User: Which surface of the target does the binder cover? The target is a VOC domain-containing protein from Paenibacillus, with this sequence: MTGAKHGEIARRSGELKEPRLVIRVDDVEGMIERIMQSGGKIIKQRTEIAEIGMVYASFEDTEGNIVNIVGDM

The binder is a nanobody, starting from this sequence: QVQLQESGGGLVEAGGSLRLSCLGSGLISSLLAMGWFRQAPGKEREFVASIGSFSGSTNYADSVKGRFTISRDNAKNTVYLQMSSLKPEDTAVYYCAGFRIFADIVWGQGTQVTVSS

Co-folded model of the target and the binder:
């Protein structure tokens, strides 16, 4: 490619992949309920990773921070 | 990022044993678990075993239970797959896997295991 540029190649995606905080909880579903009741916004619904027996979810707190929670299935 | 380097593959007779190693480097603290998949010619990649990064809980595919053992040496950032009672149907390329959030998997380059009858 002699410099044609079509920006089809994604840049470093650090800015678009914000979540760095991962919190382990005993009860992911219960934590989701508490987050919803406290005004948080679920961004990624409960998702299972069967191969490792875990579930995760992502939410945005009332200050806009992205927090990921993980737990056992 | 995370990089995974497998080693220990090779040719072994049926009934024999082999230990695979997977060295992790980079941001390995971001992984929820590490484990192994395998892919035989003409087949889809299949799960073999996993070990959780926090609890150390292990999971195994039914086809390898009782024959394979996954373990982890945290000081060396290395996960092992001890394979015993090997059968010709265990012949495959074995891939180390790192499980990240959002069901995202980091793959190693693969190491060939060939079990001769």
């Amino acid at each position: 490619m002699t410099g044609a540029k079509h920006g089809e190649i994604a840049r470093r995606s650090g800015e678009l992949k914000e979540p760095r905080l991962v919190i382990r909880v005993d009860d992911v579903e219960g934590m989701i309920e508490r987050i919803m009741q406290s005004g948080g916004k679920i961004i990624k619904q409960r998702t299972e990773i069967a191969e490792i027996g875990m579930v995760y979810a992502s939410f945005e707190d009332t200050e806009g921070n992205i927090v990921n929670i993980v737990g056992d299935m | 990022q995370v990089q995974l380097q497998e080693s220990g593959g090779g040719l072994v007779e049926a009934g024999g044993s082999l230990r695979l190693s997977c060295l992790g480097s980079g941001l390995i603290s971001s992984l929820l678990a590490m484990g192994w998949f395998r892919q035989a010619p003409g087949k889809e990649r299949e799960f073999v075993a996993s070990i959780g990064s926090f609890s150390g809980s292990t999971n195994y595919a039914d086809s390898v239970k009782g024959r394979f053992t996954i373990s982890r040496d945290n000081a060396k950032n290395t996960v092992y797959l001890q394979m015993s009672s090997l059968k010709p149907e265990d012949t495959a390329v074995y891939y180390c896997a790192g499980f990240r959030i959002f069901a995202d998997i980091v793959w190693g380059q693969g190491t060939q295991v060939t079990v001769s009858s």

Advisor: It covers a face of strands and an adjoining loop, numbered sequentially along each chain. The binder's L32, A33, F47 and F99 gather around the target's I49, E51 and I52. Its CDR2 reaches target R24, and its CDR3 lies against target K44, Y56 and N68. All structures and outcomes here are computed rather than measured, and may be mistaken.

User: With that design as the baseline, what affinity change is expected for S50A+F54Y+R100I?

Advisor: A predicted decrease, with no reliable pose. Binder S50 hydrogen-bonds to the backbone of target E51, which an alanine side chain cannot do. That may matter, but the edits also alter F54, against target R24, and R100, which grazes target I49.

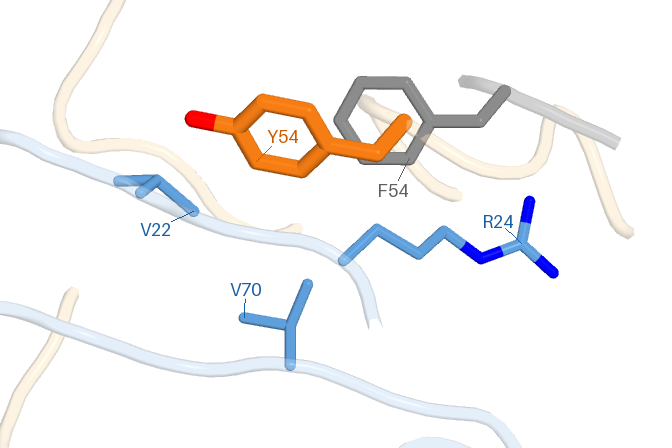
F54Y beside target V22, R24 and V70, with the old side chain gray, the new one orange and target residues blue. Dashes in these pictures mark polar contacts in a single prediction; the text follows the consensus of the predictions, so the two can differ.

User: Up, down or flat: binding after F54H+I101L+F102N?

Advisor: Down in the prediction, again without a dependable pose. In the baseline, binder F54 rests on target R24, I101 on target Y56 and N68, and F102 on target K44 and Y56. Making both phenylalanines more polar could weaken this packing, though no edit is isolated.

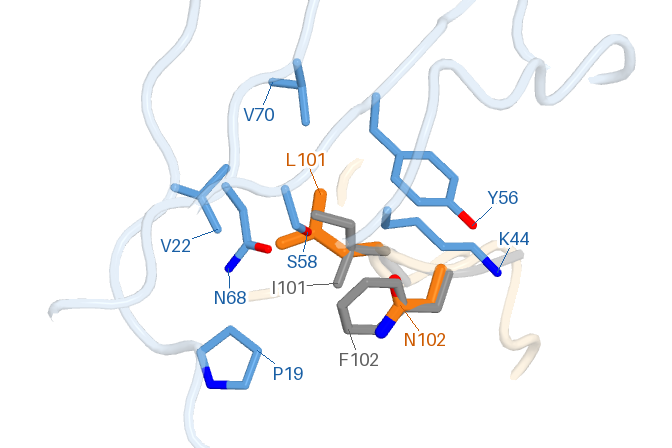
I101L+F102N overlaid on the baseline pose, near target K44, Y56 and N68.

User: What does S50D do to affinity?

Advisor: It is predicted to reduce it, and the binder finds no convincing placement. Aspartate probably cannot replace serine's hydrogen bond to the backbone of target E51, and would bring negative charge close to that glutamate.

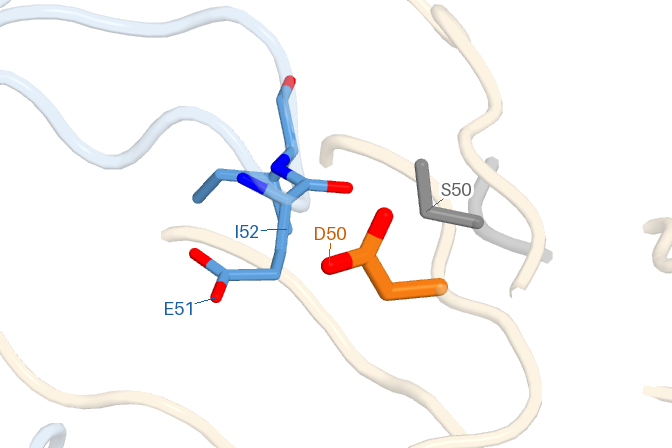
S50D near target E51 and I52.

User: What change is expected for G52R+F102P?

Advisor: A large predicted increase, making this the baseline. Binder G52 in CDR2 has no steady contact, whereas arginine hydrogen-bonds to the backbone of target I52 and G53, lies against M54 and forms a salt bridge with D72. Binder P102 keeps target Y56 but gives up K44.

Elsewhere, binder L32 gains target M54, binder N59 bonds to the backbone of target E51, and binder R100 comes near the like-charged target R20. The long, positive arginine looks like the main contributor, but it is not tested alone.

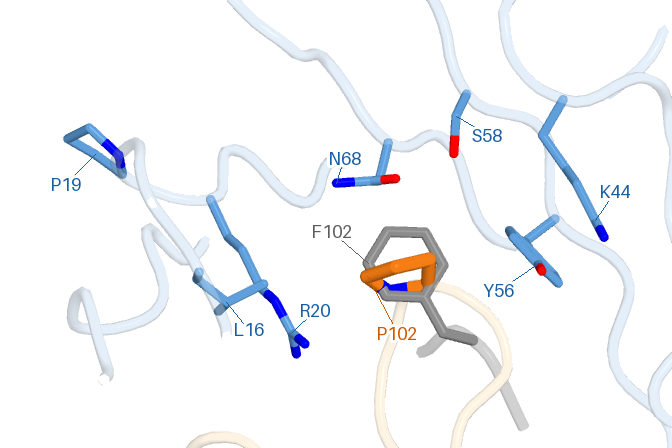
F102P near target K44, Y56 and N68.

User: Is binding up, down or flat after D104P?

Advisor: Up in the prediction, so the edit joins the baseline. Neither residue at this CDR3 position touches the target steadily, and binder I101 loses target N68, so the contacts do not explain the gain. Proline may stiffen the loop.

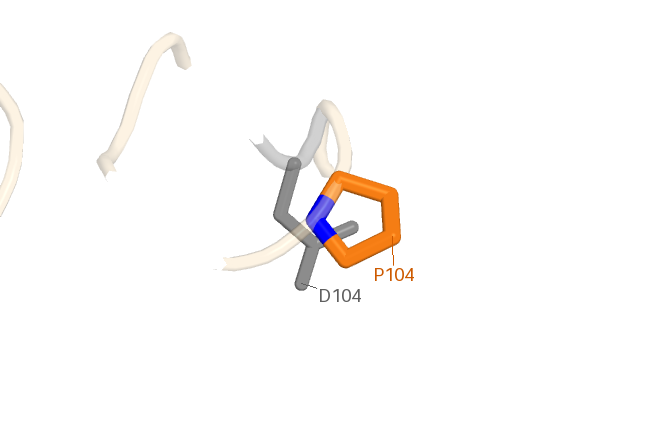
D104P, with no target residue close enough to draw.

User: How does S55D+A103E+I105P affect affinity?

Advisor: It raises predicted affinity, and all three edits carry forward. Binder A103 has no lasting contact, but glutamate lies against target R20 and forms a salt bridge with it. Binder R52 also gains packing on target I52. Positions 55 and 105 make no steady contact before or after, so the charge pairing is a plausible but unproven cause.

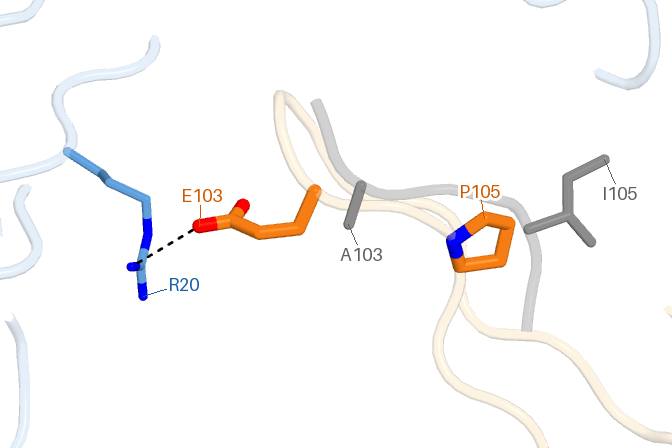
A103E+I105P with target R20.

User: What is expected of L32T+F99L?

Advisor: A large drop in predicted affinity. Binder L32 in CDR1 nestles against target I52, M54 and V70, while threonine only brushes I52 and M54. Binder F99 in CDR3 covers target I49, E51 and I52, while leucine just grazes I52. Binder I101 trades target V22 for I49. Both smaller side chains probably leave this largely hydrophobic patch poorly filled.

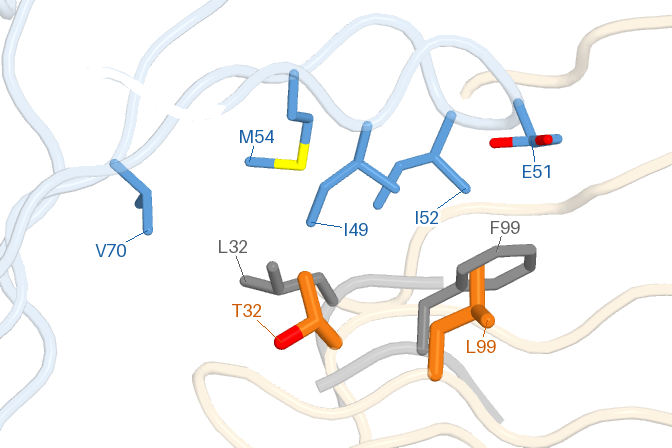
L32T+F99L near target I49, I52, M54 and V70.

User: Up, down or flat for F99R?

Advisor: Predicted binding goes down. Arginine keeps target I49 but loses E51 and I52, with no salt bridge to the glutamate. Binder P102 also loses target N68, its partner in the current baseline. A flexible, charged chain seems a poor substitute for a broad ring.

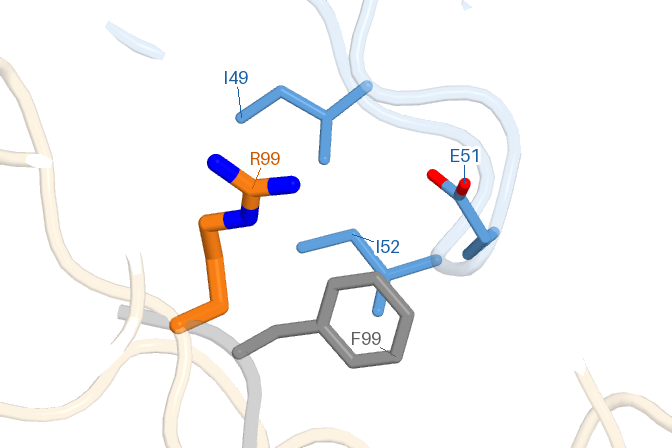
F99R beside target I49, E51 and I52.

User: And what does F99H do?

Advisor: It lowers predicted affinity. Histidine retains only target I52 from phenylalanine's contacts, and binder L32 loses target M54. Its ring is probably too small and polar to span the patch.

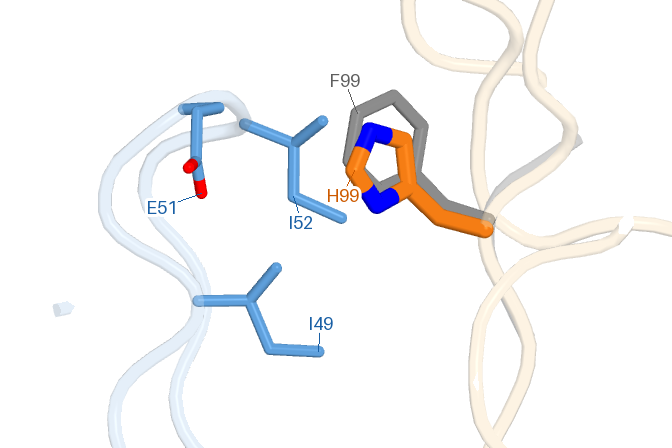
F99H beside target I49, E51 and I52.

User: What affinity change is expected for S30N+F54V+I101Y?

Advisor: A large predicted decrease. Binder I101 sits on target V22, Y56 and V70. Tyrosine loses V22, adds A57 and N68, and hydrogen-bonds to S58. Binder V54 only skims target R24 and D72, and position 30 remains without steady contact.

The pose shifts, separating binder L32 from target I52 and binder F37 from target E51, and breaking binder R52's hydrogen bond to target I52. The new contacts apparently do not repay those losses.

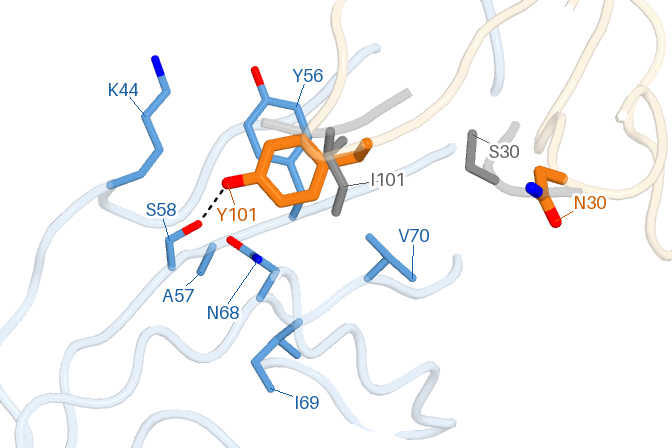
I101Y+S30N, with target Y56, S58, N68 and V70.

User: Which way does binding go after I101Y+P102Y?

Advisor: Sharply down, as modelled. Binder Y101 exchanges target V70 for N68. Y102 adds target K44 and Y56 to proline's contact with N68, and its backbone hydrogen-bonds to Y56. However, binder L32 loses target M54 and V70, and binder E103 loses its packing on target R20. The bulky rings may prevent the rest of the binder from seating well.

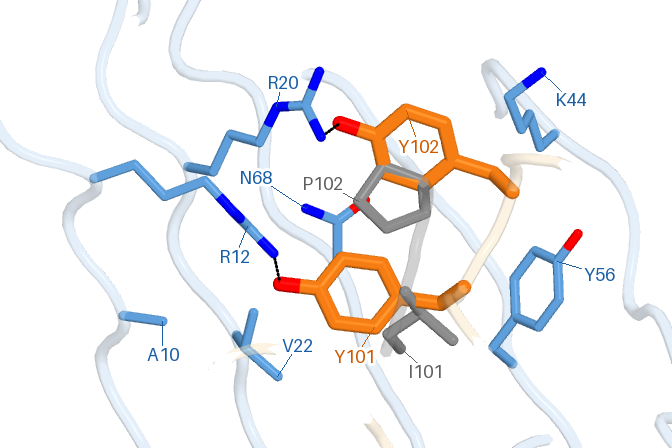
I101Y+P102Y near target V22, K44, Y56 and N68.

User: What does F54L do to affinity?

Advisor: It leaves predicted affinity about the same, so the baseline stays. Leucine rests on target R24 as phenylalanine does, although binder E103 loses its packing on target R20. An aromatic ring seems unnecessary here.

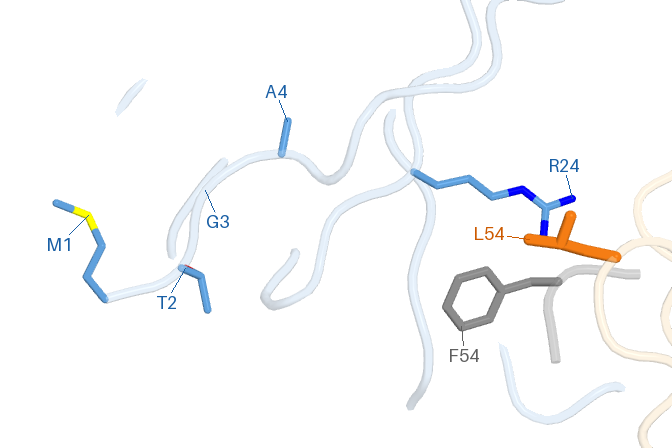
F54L beside target R24.

User: What change is expected for S30R+F54G+I101R?

Advisor: A steep predicted decrease, with no trustworthy pose. Glycine removes the side chain covering target R24, and R101 puts a charge where isoleucine meets target V22, Y56 and V70. Either could hurt, and S30R cannot be cleared just because serine has no steady contact.

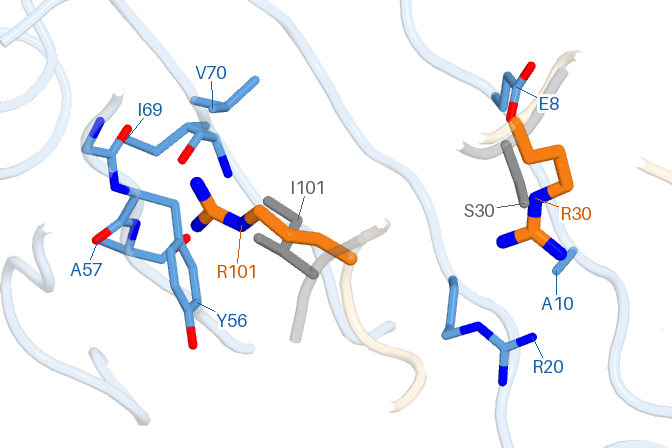
I101R+S30R overlaid on the baseline pose, with target R20, Y56 and V70.

User: Up, down or flat after S29Y+E103D?

Advisor: Flat in the prediction, and neither edit is kept. Binder position 29 in CDR1 has no steady contact either way. The shorter D103 gives up packing on target R20 but keeps the salt bridge, suggesting that charge matters more than length.

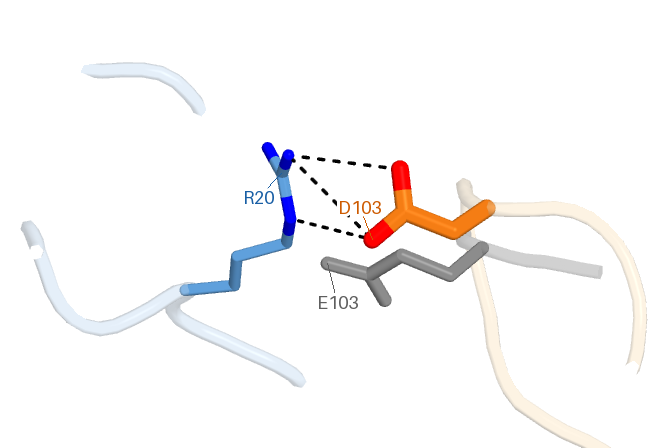
E103D with target R20.

User: How does S29P affect affinity?

Advisor: Hardly at all in the prediction, so the baseline holds. Neither serine nor proline engages the target steadily, which may explain the tolerance.

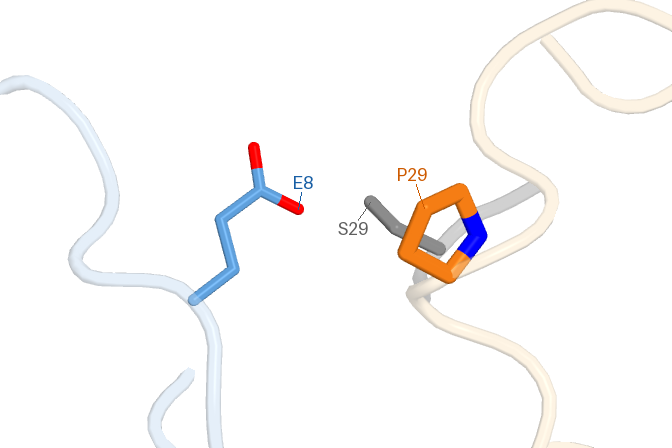
S29P with target E8.

User: What is expected of F99W?

Advisor: No predicted change to speak of, and F99 stays. Tryptophan covers the same target I49, E51 and I52, though packing is lost between binder P102 and target N68, and between binder E103 and target R20. This fits a preference for a large hydrophobic ring.

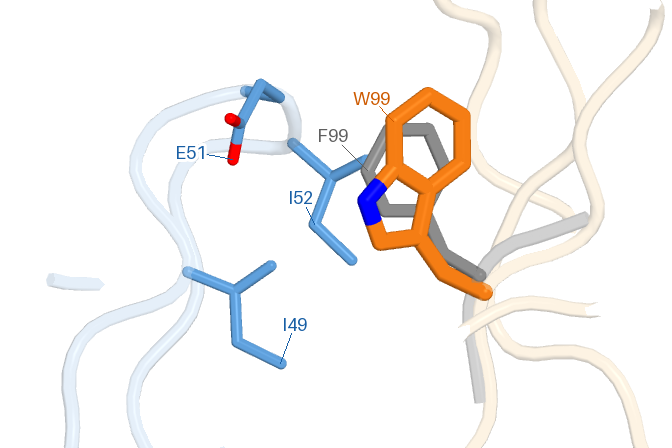
F99W beside target I49, E51 and I52.

User: Is binding up, down or flat after I101H?

Advisor: Far down in the prediction. Histidine keeps target Y56 and V70 but swaps V22 for N68. Binder L32 loses target M54, and binder F37 loses target E51. With this edit isolated, isoleucine's branched, nonpolar shape appears important for seating the wider interface.

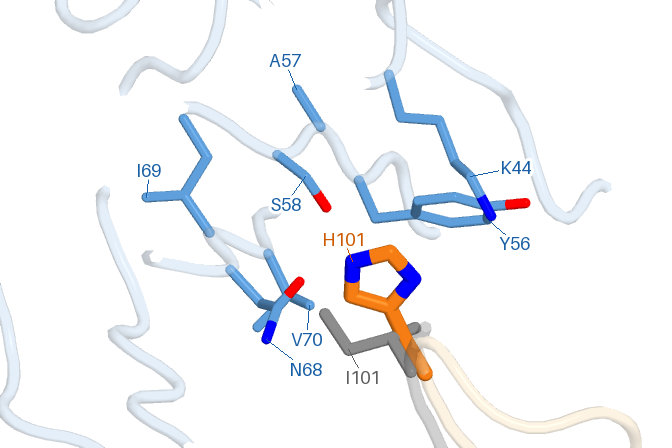
I101H near target Y56, N68 and V70.

User: What does S29Y+A33M do to affinity?

Advisor: It greatly reduces predicted affinity, leaving no credible pose. Binder A33 sits against target I52, where methionine may not fit. S29 has no steady contact, and S29Y is tolerated alongside E103D, so A33M is the likelier cause.

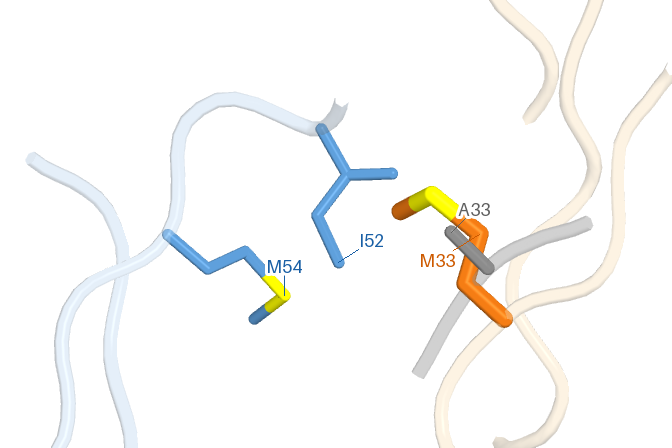
A33M near target I52 and M54.

User: Which design is best overall?

Advisor: The one carrying G52R+S55D+F102P+A103E+D104P+I105P. It is predicted to bind far better than the start, with moderate confidence in its interface. Its sequence is: QVQLQESGGGLVEAGGSLRLSCLGSGLISSLLAMGWFRQAPGKEREFVASIRSFDGSTNYADSVKGRFTISRDNAKNTVYLQMSSLKPEDTAVYYCAGFRIPEPPVWGQGTQVTVSS

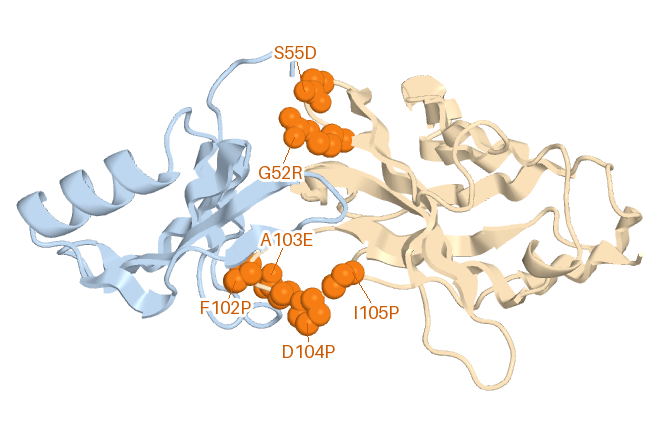
The final complex, with the target pale blue, the binder pale orange and side chains that differ from the start as orange spheres.

User: What does this target want from a binder?

Advisor: The predictions favor a close hydrophobic fit. Binder L32 covers target I52, M54 and V70, with a small A33 against target I52. A large ring at binder 99, phenylalanine or tryptophan, spans target I49, E51 and I52. Binder I101 fits target V22, Y56 and V70, and phenylalanine or leucine at binder 54 covers target R24.

Around this core, they favor binder S50 and N59 bonding to the backbone of target E51, with binder F37 and F47 against that residue. Arginine at binder 52 pairs with target D72, despite the nearby target R24, and an acid at binder 103 pairs with target R20. Prolines in CDR3 accompany the gains, though only P104 is tested alone.

They disfavor aspartate at binder 50, histidine or arginine at 99 and histidine at 101. Combined edits also caution against shrinking 32, enlarging 33 or putting tyrosine or arginine at 101, and against gaining CDR3 contacts at the expense of the hydrophobic core.